User: What is the target, and where does the antibody sit on it?

Reply: It is a C-type cytochrome from Gammaproteobacteria. The site is mostly helical, with hydrophobic side chains, several charged residues and a short loop.

User: Here are the sequences, numbered sequentially along each chain rather than by an antibody scheme.

Target: MLFIRKLLAVGFLGLTVSGPSSAKEEQFVTLGVQFEAGRQIWLGTCASCHGYGIAGAPIPMQPKAWADRVSKPSAELYDHAINGFFGPGDTYMPPRGGNENLSDNEIQQAVDYMVALAIFYIQKEEKMQ

Starting Fv: VH: DVQLQESGPSLVKPSQTLSLTCSVTGDSINPRLWSWIRKFPGNRLEYMGYVLLDGDPTYNPSLKSRISITRDTSKNQYYLDLNSVTTEDTATYYCANYAANYWGQGTLVTVSA VL: DIVLTQSPATLSVTPGNSVSLSCRASQSVENYLHWYQQKSHESPRLLIKYVSTLESGIPSRFSGSGSGTDFTLSINSVETEDFGMYFCQQRDRTPRTFGGGTKLEIK

In silico complex, binder last:
Amino acid sequence: MLFIRKLLAVGFLGLTVSGPSSAKEEQFVTLGVQFEAGRQIWLGTCASCHGYGIAGAPIPMQPKAWADRVSKPSAELYDHAINGFFGPGDTYMPPRGGNENLSDNEIQQAVDYMVALAIFYIQKEEKMQ
Amino acid sequence: DVQLQESGPSLVKPSQTLSLTCSVTGDSINPRLWSWIRKFPGNRLEYMGYVLLDGDPTYNPSLKSRISITRDTSKNQYYLDLNSVTTEDTATYYCANYAANYWGQGTLVTVSA
Amino acid sequence: DIVLTQSPATLSVTPGNSVSLSCRASQSVENYLHWYQQKSHESPRLLIKYVSTLESGIPSRFSGSGSGTDFTLSINSVETEDFGMYFCQQRDRTPRTFGGGTKLEIK
Repeated sequence: MLFIRKLLAVGFLGLTVSGPSSAKEEQFVTLGVQFEAGRQIWLGTCASCHGYGIAGAPIPMQPKAWADRVSKPSAELYDHAINGFFGPGDTYMPPRGGNENLSDNEIQQAVDYMVALAIFYIQKEEKMQ
Repeated sequence: DVQLQESGPSLVKPSQTLSLTCSVTGDSINPRLWSWIRKFPGNRLEYMGYVLLDGDPTYNPSLKSRISITRDTSKNQYYLDLNSVTTEDTATYYCANYAANYWGQGTLVTVSA
Repeated sequence: DIVLTQSPATLSVTPGNSVSLSCRASQSVENYLHWYQQKSHESPRLLIKYVSTLESGIPSRFSGSGSGTDFTLSINSVETEDFGMYFCQQRDRTPRTFGGGTKLEIK
């Protein structure tokens, strides 16, 4: 089943990103005090896929991948993150990024950080034009 | 549901500042990008610019010396100020999100002596 | 700025017939080309994003095609609610720009 292969890729990401995650942390910029809690949650759970494009996860540091997504309603992004989502090209984001221990509020904070991170890189790209 | 609504004066005199408010309901404006777009008589649309999370805006270069887009997250509002207006600034002004799939109803602003 | 040239400026059509609207960019915008509809006294409505992807709630009689500099919006079997203005928009380069529009009117 296509879903199982994509779930397994996401589910094993922690094993595949054990060392290099800290070397790439500079791209996962700090965006102010209001986002720092979400950033820590995102780094601990979401970055293993979204930081590296694993299982087709959209990478916030790639503006073209996020240009449409940054305009989606928060309720939609939160629902997809909390309950799981089938994306384009048969991609699948597991509920809570595969971490059952995160509360709904913690997921929402991580999503808010990820959107803010994507926006930072969108604007950075536009300034370089 | 996300909704946007423009408010402000419908008539502004030349050389004054045109000031509009966009009120957003159904979602927080933070962290998101929010834009102003205007439609001139004769159906020409112009993308004016957008404001970022930290208030670092992106403006259409044709307007950059006259335009200011700002926000107030506590009111869930963002704003357009257009300085030194002329009759050529007469248009319907829309607020919209970055993907421009949510729009306000638009407000006609006439610049006339 | 990227100039988008829409043709024709006005297109008269009898309901039930099919039409195609053209948008040409002054330089490549890859697939970052979108289509809007605006009816009288309404705000613009996103129809198609990224050349060919229908926005949620848009009828399947609308379709888009093209790439680079040449793009087409097609309406199969025009309905009476389809009359109004149609605009293309590019989002590849800042500033975002719109075409001059095509007015679709009843013949």

How are mutations judged?

Reply: Each round is compared with the running best. All structures and outcomes come from computer predictions of the interface, not from measurements.

User: What does heavy N30G do?

Reply: It makes no real difference in silico, so the starting design stays. Heavy N30 only grazes target F35, and glycine keeps no steady contact, so there is apparently little to lose.

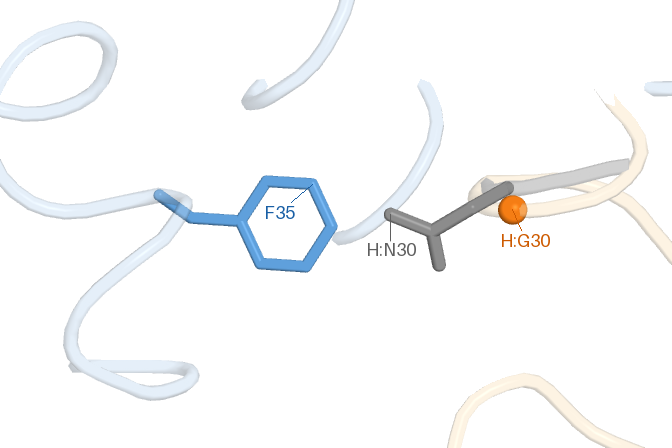
Heavy N30G near target F35, with the old side chain gray, the new one orange and target residues blue. Dashes in these pictures mark polar contacts in a single prediction; the discussion ignores those that don't recur across predictions.

User: And heavy L53F with light T94V?

Reply: The pair outperforms the start in silico and becomes the running best. Heavy L53 touches only target F35, while the larger phenylalanine also covers A116 and I119. Light V94 gives up threonine's side-chain hydrogen bond to target Q129, keeps the backbone one, and packs against E126 and Q129. Added nonpolar contact plausibly helps, though neither mutation can be credited alone.

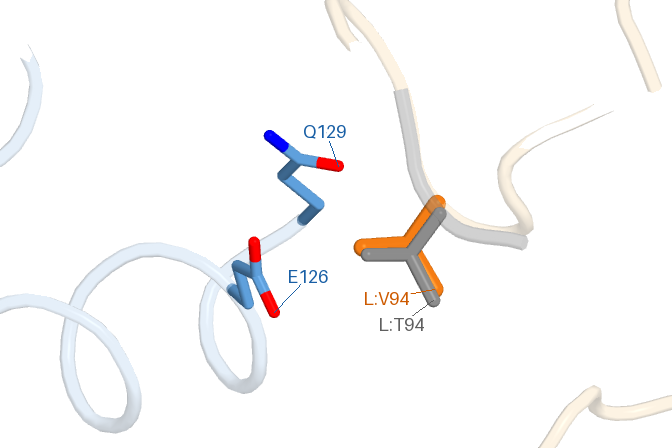
Light T94V with target E126 and Q129.

User: What about heavy P31V?

Reply: It underperforms by a wide margin in silico. Heavy P31, in CDR-H1, nestles against target F35, D112, V115 and A116. With valine, the complex cannot be placed reliably. Proline's ring may both fit this patch and hold the loop in shape.

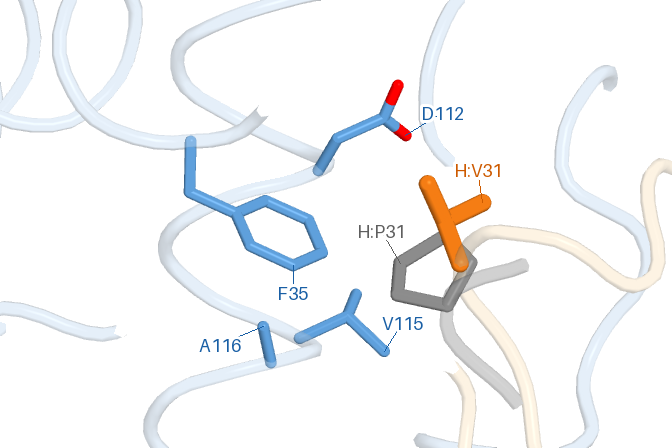
Heavy P31V with target F35, D112, V115 and A116.

User: How does heavy T58L fare?

Reply: This one outperforms the running best in silico and is carried forward. Threonine in CDR-H2 hydrogen-bonds to target Q123, whereas leucine lies against E126 and K127. Charged residues have nonpolar stems, and covering them seems worth more here than the lost bond.

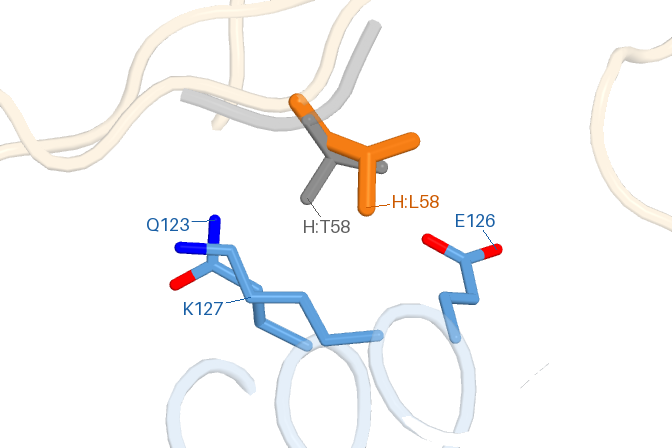
Heavy T58L with target Q123, E126 and K127.

User: What happens with light K49N?

Reply: The design holds level in silico, and the mutation is not kept. This framework lysine's salt bridge to target D68 becomes a hydrogen bond, suggesting that a neutral polar partner suffices.

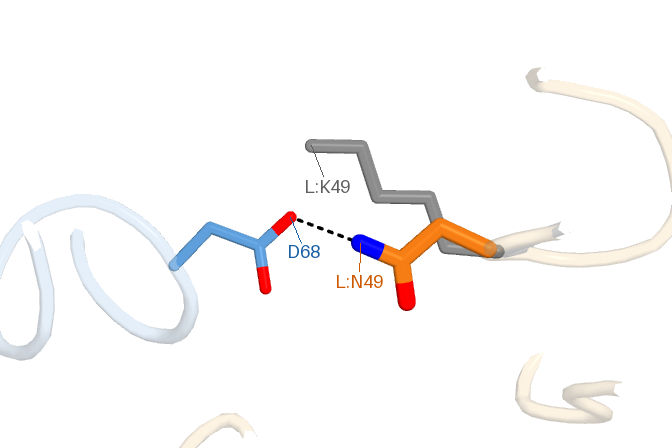
Light K49N with target D68.

User: And heavy L33A?

Reply: It underperforms in silico. Leucine in CDR-H1 rests on target I119, which alanine hardly reaches. The shorter side chain probably leaves that hydrophobic surface poorly covered.

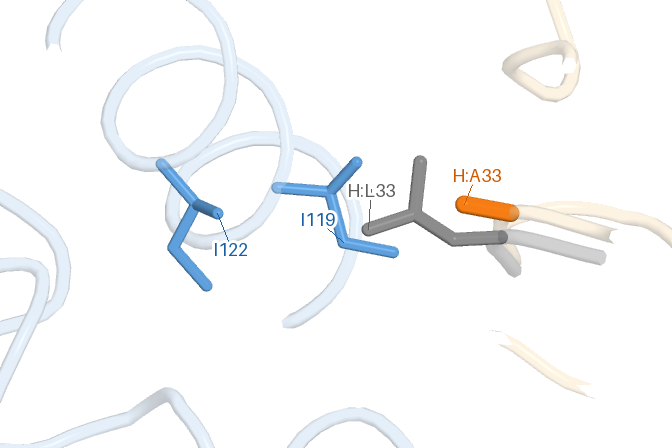
Heavy L33A with target I119 and I122.

User: What about heavy D27T/L33R?

Reply: Together they underperform severely in silico. Heavy D27 hydrogen-bonds to the side chain and backbone of target S74, and heavy L33 packs against I119. The double mutant yields no trustworthy arrangement. Disrupting those bonds or putting a charge beside I119 could each be responsible.

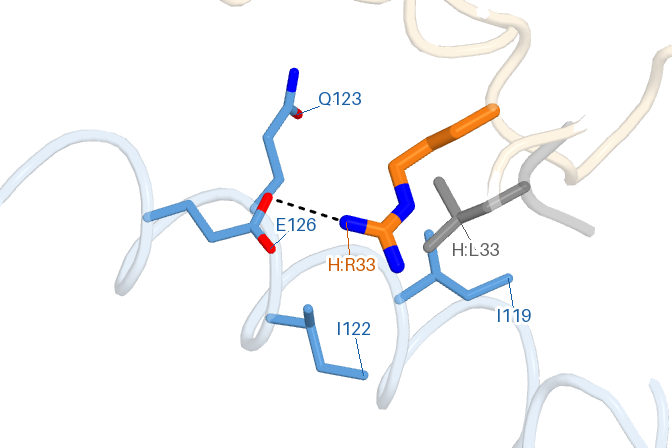
Heavy L33R with target I119, I122, Q123 and E126.

User: What does heavy Y50T do?

Reply: In silico it underperforms by a large margin. The CDR-H2 tyrosine lies against target Q123 and hydrogen-bonds to E126, while threonine makes no lasting contact. Heavy Y98 also loses its packing on target V70 and E126. Threonine has a hydroxyl too, but likely lacks the reach.

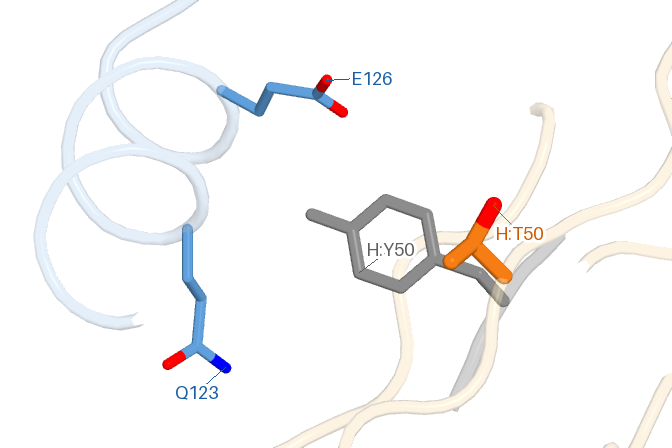
Heavy Y50T with target Q123 and E126.

User: And heavy L58M with light D92N?

Reply: The pair ties with the running best in silico and is set aside. Methionine covers target E126 and K127 much as leucine does. Light D92 only brushes target Q129, whereas light N92 bonds to it through its own backbone, with no net gain for the pair.

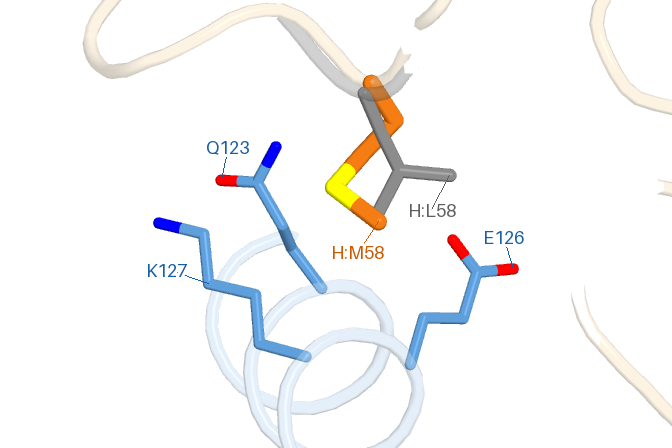
Heavy L58M with target Q123, E126 and K127.

User: How about heavy Y102M?

Reply: Little changes in silico, so tyrosine stays. Its ring, in CDR-H3, sits on target P73, and methionine holds no steady contact. That packing appears dispensable.

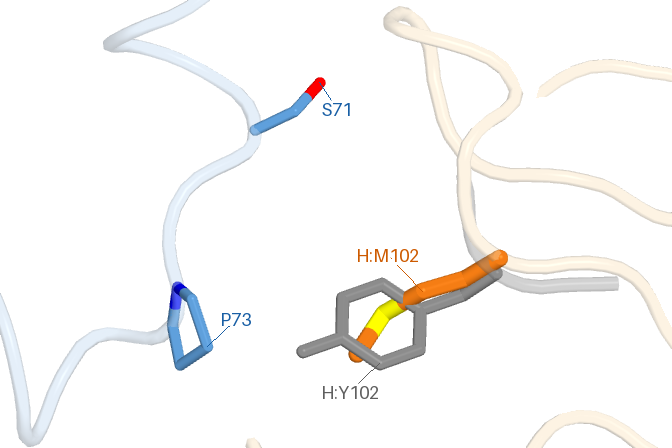
Heavy Y102M with target S71 and P73.

User: What comes of heavy L52A?

Reply: It outperforms in silico, giving a new running best. Leucine in CDR-H2 packs against target I119 and Q123, which alanine only skims. Meanwhile heavy L33 and D56 gain packing on target Q123, and heavy P31 on D112, though heavy R32 leaves V115. Removing bulk may let the neighbors settle closer.

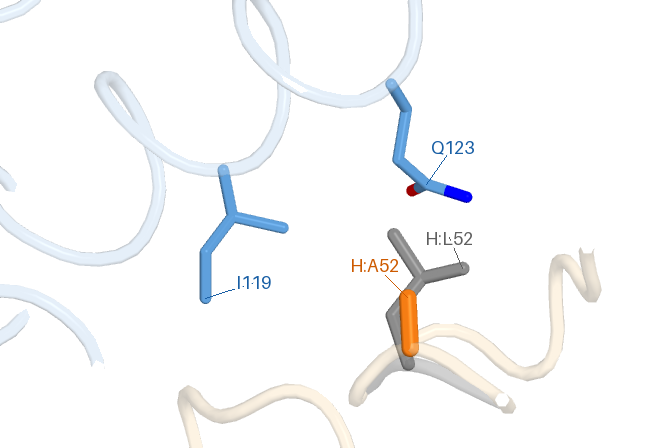
Heavy L52A with target I119 and Q123.

User: And heavy Y50R/Y102R?

Reply: The result is about even in silico, and neither is kept. Heavy R50 replaces tyrosine's contacts with a salt bridge to target E126, while heavy R102 scarcely meets P73. Given the threonine result, heavy position 50 seems to need a long side chain that can bond to E126, although arginine is seen only in this pair.

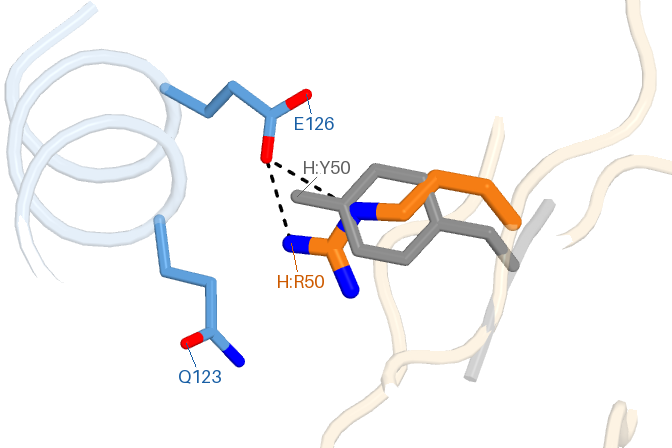
Heavy Y50R with target Q123 and E126.

User: What about heavy R32T?

Reply: This mutation underperforms in silico. The CDR-H1 arginine hydrogen-bonds to target S74 and to the backbone of V70 and K72. Threonine loses these bonds and only grazes target V70 and I119, though that alone does not establish the cause.

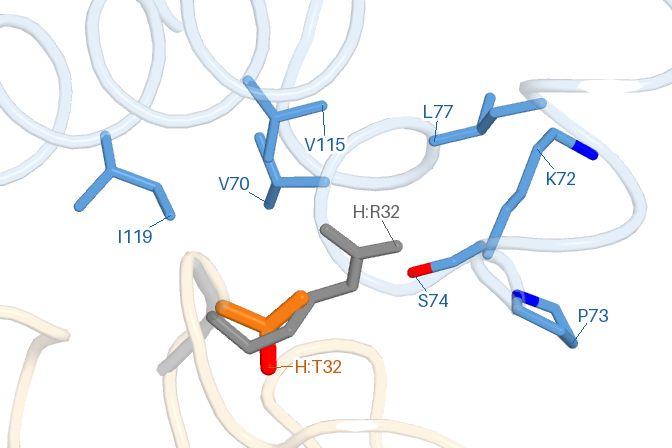
Heavy R32T with target V70, K72, S74, I119 and nearby residues.

User: How does light Y32E do?

Reply: It comes out level in silico and is dropped. The CDR-L1 tyrosine packs against target K64, and glutamate, despite its complementary charge, hardly touches that lysine. A new salt bridge between light R91 and target D68 may compensate.

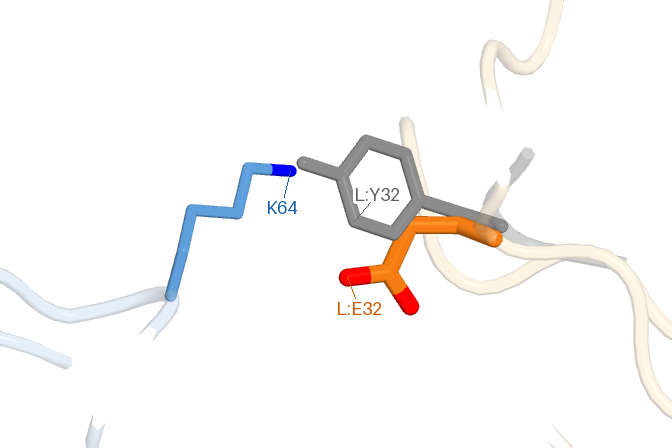
Light Y32E with target K64.

User: And heavy R32G?

Reply: Glycine roughly matches the running best in silico, and arginine stays. The same hydrogen bonds vanish as with threonine, leaving a faint touch on target I119, so their loss cannot by itself explain threonine's result. Perhaps a branched side chain fits poorly, while glycine lets the loop adjust. Heavy N30 does gain a hydrogen bond to target Q34.

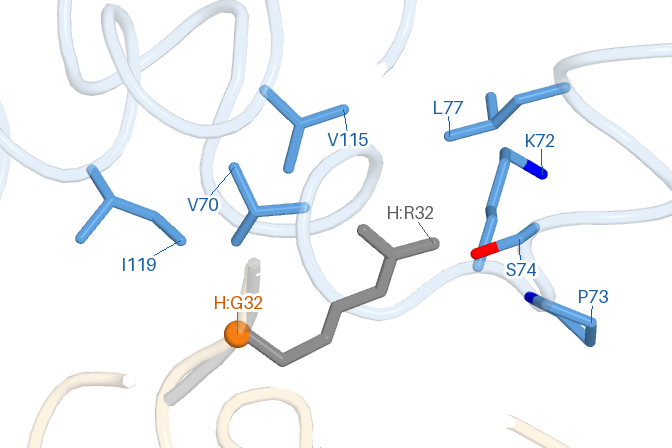
Heavy R32G with target V70, K72, S74, I119 and nearby residues.

User: What does light Y50F do?

Reply: It is neutral in silico and is not adopted. The CDR-L2 ring still lies against target D68 but loses its hydrogen bond, while light E30 gains a salt bridge to target K64. The hydroxyl looks optional.

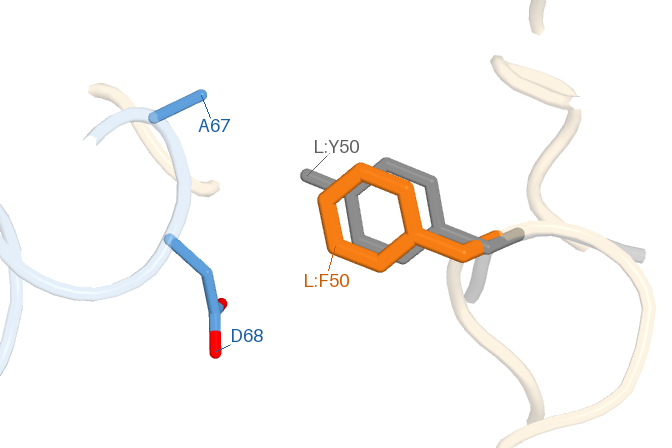
Light Y50F with target A67 and D68.

User: And heavy Y102F?

Reply: There is no appreciable shift in silico, so tyrosine remains. Phenylalanine rests on target P73 just as tyrosine does, consistent with a tolerant position.

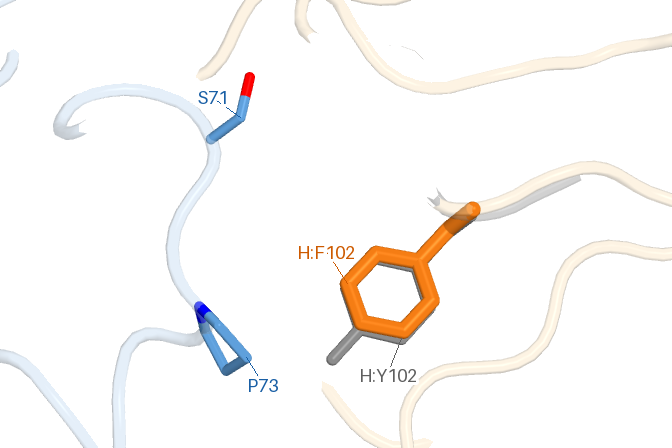
Heavy Y102F with target S71 and P73.

User: Which design is best overall?

Reply: The one carrying heavy L52A/L53F/T58L and light T94V. It far outperforms the start in silico, with a confidently predicted interface.

Final Fv: VH: DVQLQESGPSLVKPSQTLSLTCSVTGDSINPRLWSWIRKFPGNRLEYMGYVAFDGDPLYNPSLKSRISITRDTSKNQYYLDLNSVTTEDTATYYCANYAANYWGQGTLVTVSA VL: DIVLTQSPATLSVTPGNSVSLSCRASQSVENYLHWYQQKSHESPRLLIKYVSTLESGIPSRFSGSGSGTDFTLSINSVETEDFGMYFCQQRDRVPRTFGGGTKLEIK

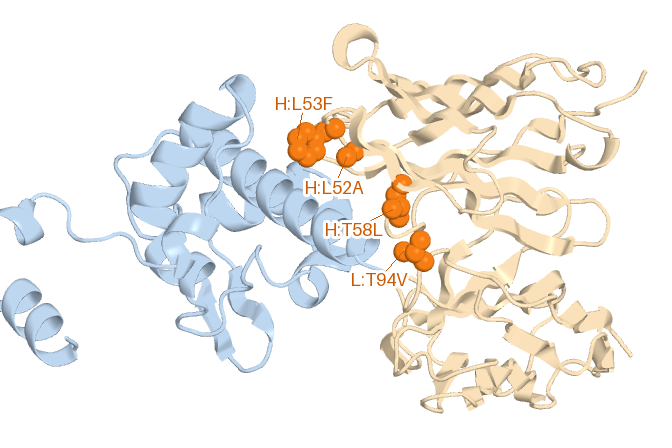
The whole final complex, with the target pale blue, the binder pale orange and side chains that differ from the start as orange spheres.

User: What does this target want from a binder?

Reply: The predictions favor nonpolar coverage of the helical surface at target F35, V115, A116 and I119. That means proline at heavy 31, leucine at heavy 33 and a small residue at heavy 52. Toward target E126 and K127, they favor a long hydrogen-bonding side chain at heavy 50 and a hydrophobic one such as leucine at heavy 58. Heavy F53 and light V94 add packing, but are supported only as a pair.

Heavy D27 at target S74 and heavy Y98 at V70, I122 and E126 also form part of the modelled interface, though their individual worth is untested. Heavy 30 and 102 and light 32, 49 and 50 tolerate the substitutions tried.

The changes to avoid, on these predictions, are valine at heavy 31, threonine at heavy 32 or 50, alanine at heavy 33, and the heavy D27T/L33R combination.